The target is an 8-oxo-dGTP diphosphatase from Myxococcota: MVAAGILIEHGRVLLTQRKKGAHLEGAWEFPGGKVEPSEDPRDALVRELREEVGIEAAVGDVVEVTFHRYPAKAVLLLFYRVERRAGSPEPAALDVADVRWAAHEDLREDEFPPADIVVLSKVRALVADRAG

The starting design is a 94-residue minibinder: HSKKNYSKEEQFNLEFFFNILLENAEVMSSEVLIKILKKIDKLYGDEEFKFKVKNAKKFSTKELLIIAFDFLGARIKDFDKLEAKMKEAIKKIQ

The two are predicted to dock like this:
């Protein structure tokens, strides 16, 4: 089970790039990581956001749950709205190859892992609402 | 006939959903569970399950887990291997 964050600021959503040598190397994705057995997915997401991009996050509502089958494994992804807590640092590339703030028109399906494609329409709508 | 002849790949997915719920029963919110049930319904749901999912907000977290376990367990070919773990997990949910 994987928890991922939809962090929208100034009409843009935070993306992270997978490190060299990882599965789907170079793909852009929503930041997050594996939920350990019996770990609250929201606590896992706070931990992963701190580790990957160095932010302090407040986790809000679940936006979407997706199931995706890869050739060697299956993944259940939980996508949460998140916000930076007051005093949180700006996102930085700590345990990821890069970070990017993307507008809704920059959310290209061919840059994402197959598992993240399903949520893109919802993310585009959320980003567009805050931009407008 | 309510049972379908599921492929090996479909059996893997049924077991995957079952094990995710089993391993995370104590930490899942109702909202996450409802979204998981909706995914199960879209892939494998029958009319009875679809009705329960449509009314999912009327159920407690424990009831939602039992609905999912009952549905998935009835469709898993090697359920006997999972049944003891399921019964233990349900006892822990007060």
């Amino acid at each position: 089970m994987v928890a991922a964050g939809i962090l929208i600021e100034h009409g843009r959503v935070l993306l992270t790039q997978r490190k060299k040598g990882a599965h789907l190397e170079g793909a852009w994705e929503f930041p997050g990581g594996k939920v350990e057995p019996s770990e609250d997915p929201r606590d896992a997401l706070v931990r992963e956001l701190r580790e990957e991009v160095g932010i302090e996050a407040a986790v809000g509502d679940v936006v979407e749950v997706t199931f995706h089958r890869y050739p060697a494994k299956a993944v259940l992804l939980l996508f949460y709205r998140v916000e930076r807590r007051a005093g949180s640092p700006e996102p930085a590339a700590l345990d990821v190859a890069d970070v990017r703030w993307a507008a809704h028109e920059d959310l290209r399906e061919d840059e994402f892992p197959p598992a993240d494609i399903v949520v893109l329409s919802k993310v585009r709508a959320l980003v567009a609402d805050r931009a407008g | 006939h309510s049972k379908k002849n599921y492929s090996k790949e479909e059996q893997f997915n049924l077991e995957f959903f079952f094990n995710i719920l089993l391993e995370n029963a104590e930490v899942m919110s109702s909202e996450v569970l409802i979204k998981i049930l909706k995914k199960i319904d879209k892939l494998y749901g029958d009319e009875e399950f679809k009705f329960k999912v449509k009314n999912a907000k009327k159920f407690s977290t424990k009831e939602l887990l039992i609905i999912a376990f009952d549905f998935l367990g009835a469709r898993i070919k090697d359920f006997d291997k999972l049944e003891a773990k399921m019964k233990e997990a349900i006892k822990k949910i007060q």

Two binder helices lie across the target's strands, which carry hydrophobic F67, L76 and L78 and charged E64 and R69. Target M1 and the loop from E36 to D40 border this surface. All structures and binding outcomes here come from computation, with no experiment behind them.

Each candidate mutates the reference, the best binder so far, and is compared with it.

## Candidate 1: V32I

Binder V32, in helix 2, rests against target V62, L78 and Y80. In which direction does V32I push predicted binding?

Sharply downward, and no reliable pose emerges. Isoleucine's extra carbon, on a stiff beta-branched side chain, may fit poorly here.

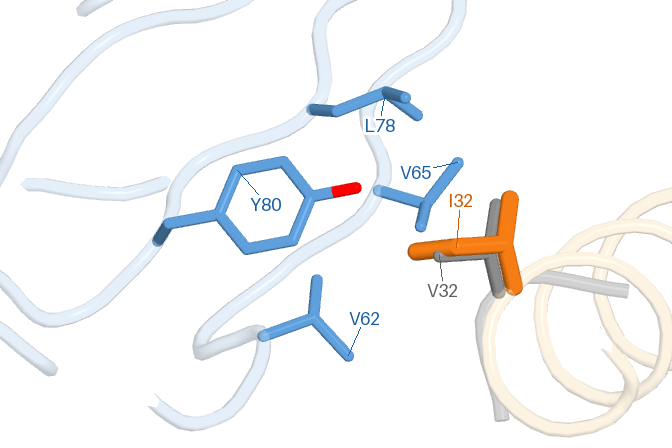
V32I, with the old side chain gray, the new one orange, and target V62, V65, L78 and Y80 blue. These views use one predicted model apiece and draw its polar contacts as dashes; the description keeps to bonds found in a majority of the models.

## Candidate 2: N24A

Binder N24, in helix 1, touches target M1. What verdict describes the predicted effect of N24A on binding?

None. Alanine only grazes M1, while binder L43 picks up target F67. The asparagine apparently contributes little.

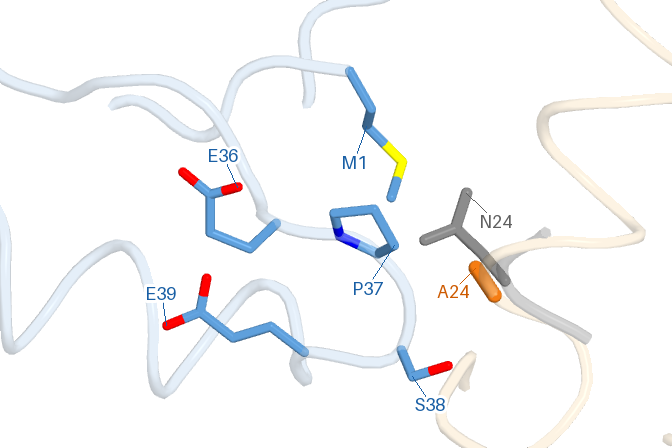
N24A beside target M1 and E36 to E39.

## Candidate 3: F16W

Binder F16, in helix 1, nestles among target F67, A74, V75 and L76. If F16W is introduced, is binding predicted to drop?

Yes, steeply. The binder cannot be placed with confidence, perhaps because the larger indole crowds the site.

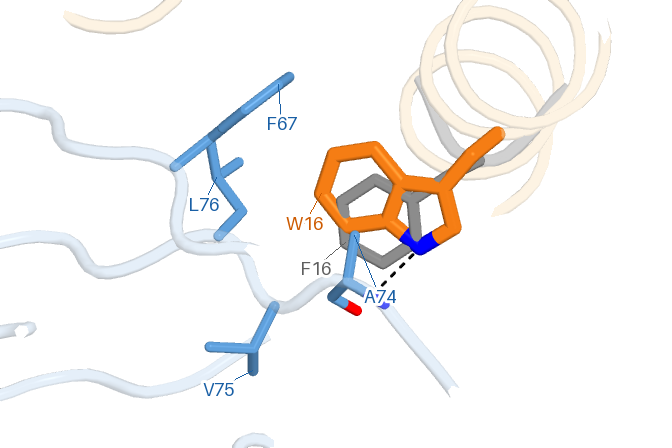
F16W among target F67, A74, V75 and L76.

## Candidate 4: K39F

Binder K39, in helix 2, forms a salt bridge with target E64 and a hydrogen bond to the V65 backbone. In what direction, if any, does K39F move predicted binding?

It stays put. The ring meets target F67, which may offset the lost polar contacts.

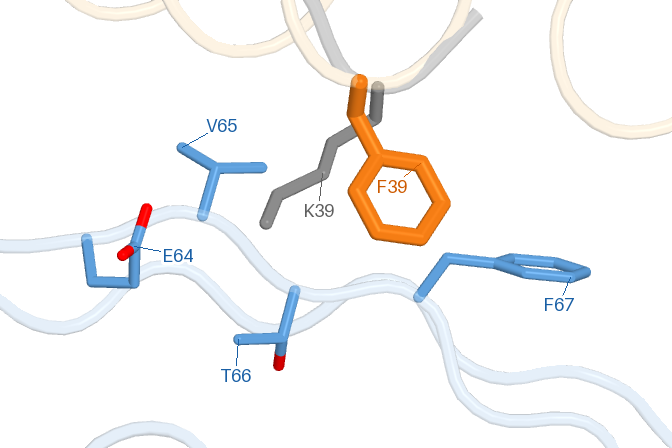
K39F beside target E64 to F67.

## Candidate 5: F17L

Binder F17, in helix 1, leans on target F67. Where does F17L stand in predicted binding?

Behind the reference, with no dependable pose. An aliphatic side chain may be a poor substitute for contact between two rings.

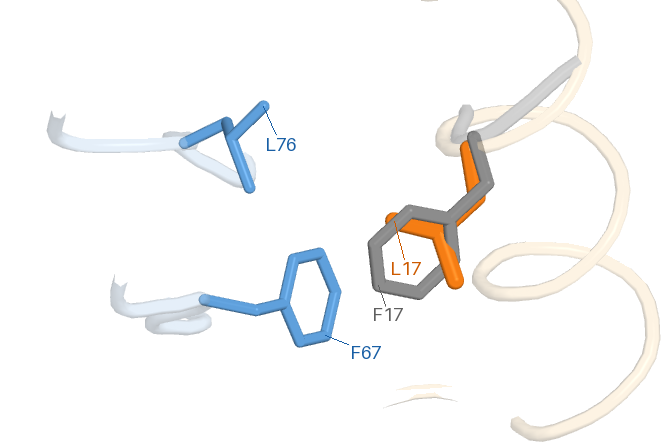
F17L near target F67 and L76.

## Candidate 6: F16I

F16I replaces the binder ring lying against target F67 and A74 to L76. Is this candidate expected to bind better or worse?

Far worse, and its placement is uncertain. Branched isoleucine probably cannot cover the same surface as the flat ring.

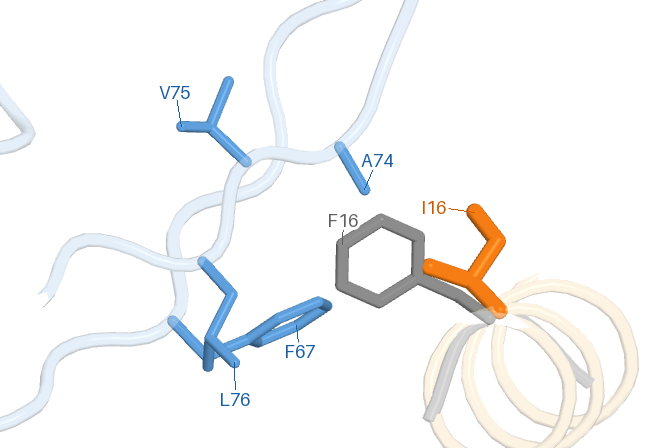
F16I, laid onto the earlier design's pose, with target F67, A74, V75 and L76.

## Candidate 7: F16L

F16L puts leucine at the same binder position, facing target F67 and A74 to L76. Which way does it push predicted binding?

Far downward, again without a trustworthy pose. Leucine branches farther from the backbone, so beta-branching alone seems not to be the problem.

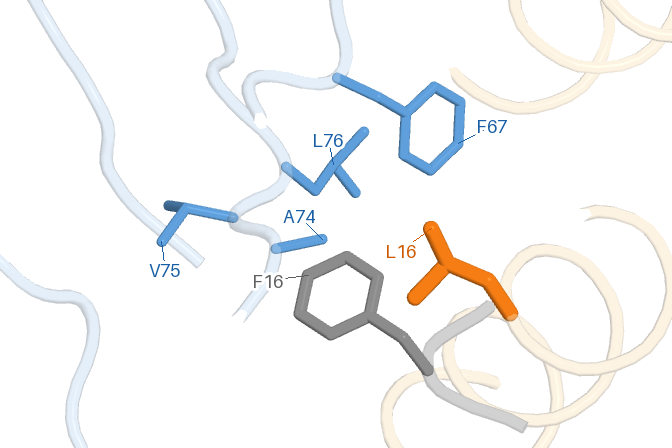
F16L among target F67, A74, V75 and L76.

## Candidate 8: V32L

V32L lengthens the binder side chain that touches target V62, L78 and Y80. What is the predicted change in binding?

Negligible. Leucine keeps only L78, while binder K39 trades its bonds to target E64 and V65 for contact with F67. Since leucine and isoleucine are the same size, shape probably explains their different outcomes.

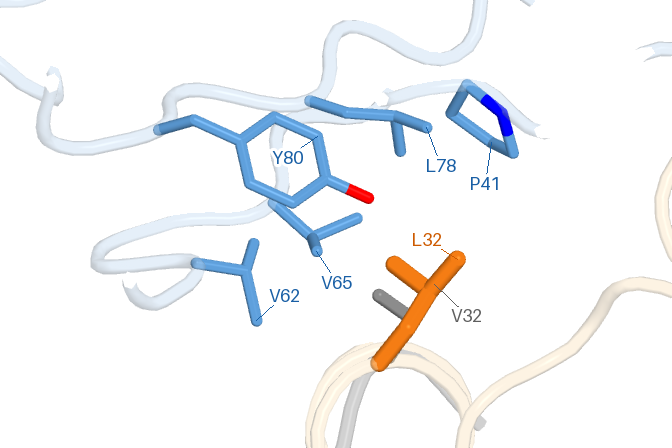
V32L with target P41, V62, V65, L78 and Y80.

## Candidate 9: I20F

Binder I20, in helix 1, contacts target M1. With I20F in place, is binding predicted to fall?

No, it holds level. The ring keeps M1 and adds target L76. Binder F17 also reaches L76 and binder M28 meets target P41, but binder I36 loses L76, so packing may simply be redistributed.

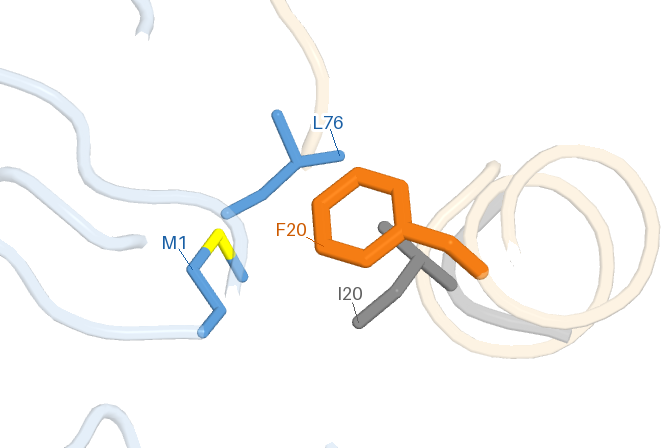
I20F near target M1 and L76.

## Candidate 10: F12G

Binder F12, in helix 1, lies against target R69. Which way, if any, does F12G move predicted binding?

Upward, and this candidate becomes the reference. Glycine scarcely reaches R69, and binder L43 gains target F67. That contact also appears with the neutral N24A, so the contacts do not explain the gain.

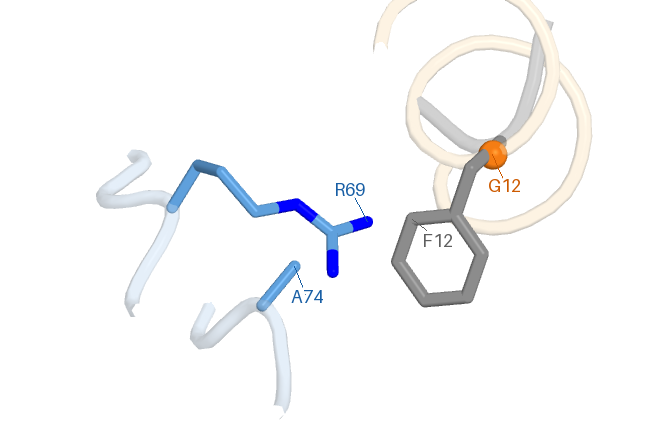
F12G near target R69 and A74.

## Candidate 11: I36L

Binder I36, in helix 2, sits against target L76. How does I36L compare with the reference in predicted binding?

Level with it, so isoleucine stays. Leucine keeps the L76 contact, and binder E23 gains a backbone-to-backbone hydrogen bond with target S38. Either aliphatic shape seems to serve.

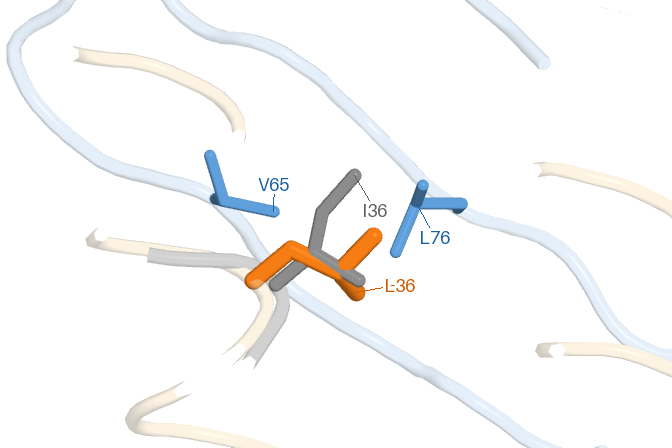
I36L beside target V65 and L76.

## Candidate 12: F16V

F16V shortens the binder side chain facing target F67 and A74 to L76. Should we expect better or worse binding?

Much worse, with no convincing pose. Valine is probably too small to fill the space the ring leaves.

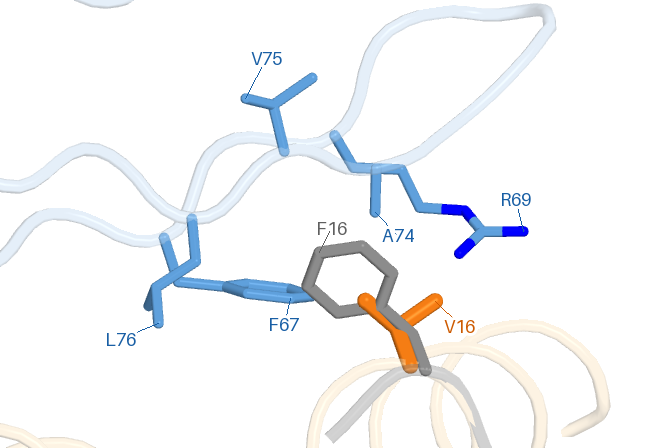
F16V with target F67, R69 and A74 to L76.

## Candidate 13: N24Y

Binder N24 touches only target M1. In which direction does N24Y send predicted binding?

Upward, and it joins F12G in the reference. Tyrosine contacts target M1 and V35 through S38, hydrogen bonding to the V35 and E36 backbones. Binder E23 also gains packing against target P37 and hydrogen bonds with S38. The long ring probably carries its hydroxyl to backbone groups that asparagine and alanine cannot reach.

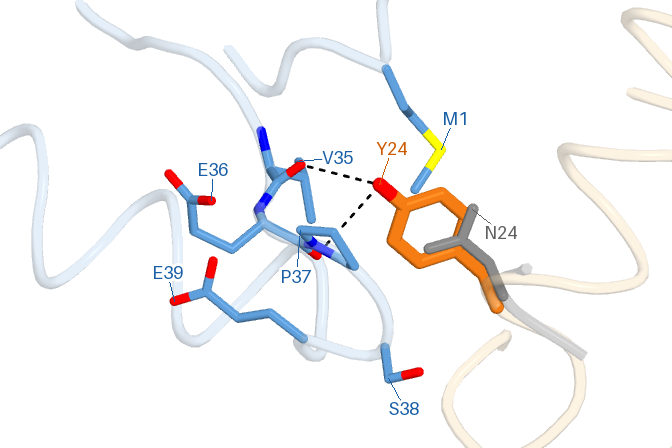
N24Y beside target M1 and V35 to E39.

## Candidate 14: F16W

In the F12G/N24Y reference, binder F16 still meets target F67 and A74 to L76. If F16W is introduced here, is binding predicted to drop?

Yes, by a wide margin. Tryptophan keeps those neighbours, but binder I20 loses target M1, binder L43 loses target F67, and binder E23 loses a hydrogen bond to the target S38 backbone. The bulkier ring may lever the helices out of position.

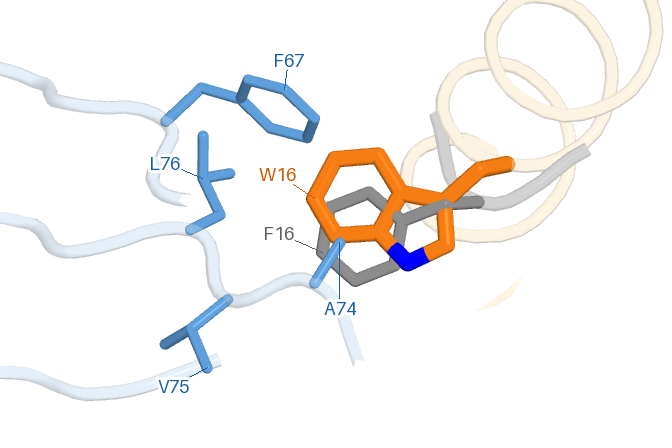
F16W with target F67, A74, V75 and L76.

## Candidate 15: K39Q

Binder K39 pairs with target E64 and bonds to the V65 backbone. Does K39Q move predicted binding, and if so, which way?

It moves upward, and the mutation is kept. Glutamine gives up the salt bridge, hydrogen bonds to the backbones of target V65 and F67, and lies against V65 and T66. An amide can both donate and accept hydrogen bonds, which probably suits this strand better than lysine or phenylalanine does.

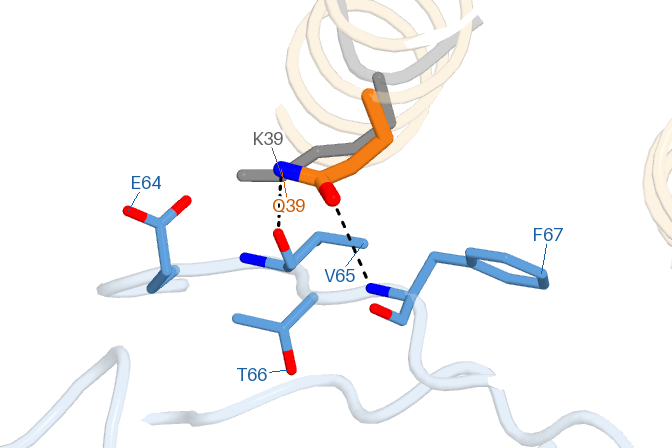
K39Q beside target E64 to F67.

## Candidate 16: N13Y

Binder N13, in helix 1, touches target F67 and hydrogen bonds to R69. Where does N13Y rank in predicted binding?

Behind the reference. Tyrosine contacts target F67, R69 and A74 but lacks the hydrogen bond, and binder Y24 loses its packing against target E36. The added bulk apparently fails to repay those losses.

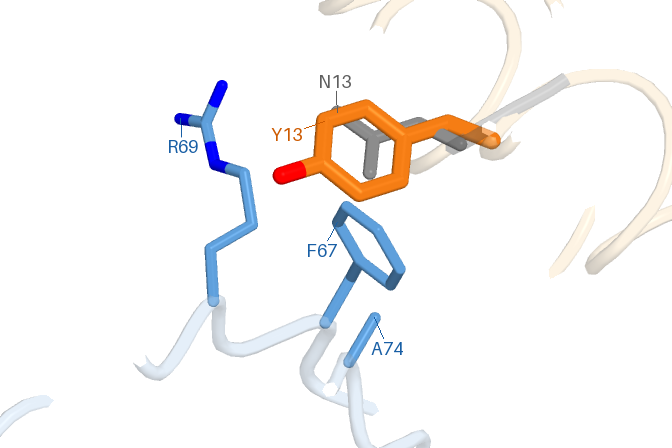
N13Y near target F67, R69 and A74.

## What the predictions favor

The best design in the series is F12G/N24Y/K39Q, with a confidently modelled interface and far better predicted binding than the start: HSKKNYSKEEQGNLEFFFNILLEYAEVMSSEVLIKILKQIDKLYGDEEFKFKVKNAKKFSTKELLIIAFDFLGARIKDFDKLEAKMKEAIKKIQ

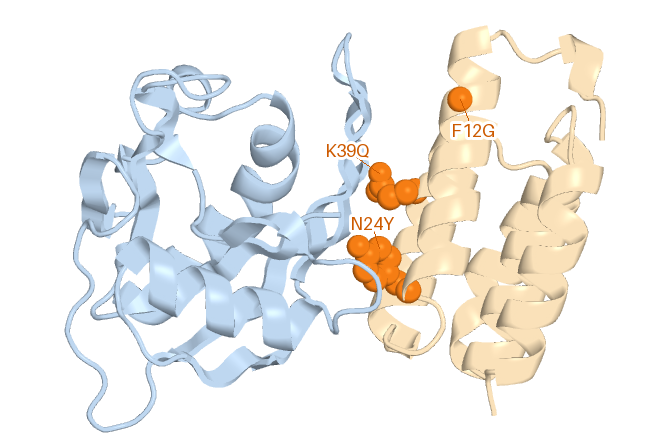
The final complex, with the target pale blue, the binder pale orange and the F12G/N24Y/K39Q positions as orange spheres.

The predictions favor an aromatic core against target F67 and L76. Binder position 16 is the strictest, with phenylalanine far ahead of tryptophan, isoleucine, leucine and valine. Position 17 also prefers phenylalanine to leucine.

Around that core, they favor side chains that make hydrogen bonds: binder Y24 to the target backbone at V35 and E36, binder Q39 to the backbone at V65 and F67, and binder N13 to target R69. Glycine does better than phenylalanine at position 12, for unclear reasons.

The other hydrophobic positions allow some choice, with isoleucine or phenylalanine at 20, valine or leucine at 32, and isoleucine or leucine at 36. The predictions argue against replacing binder F16, and against leucine at 17, isoleucine at 32 and tyrosine at 13.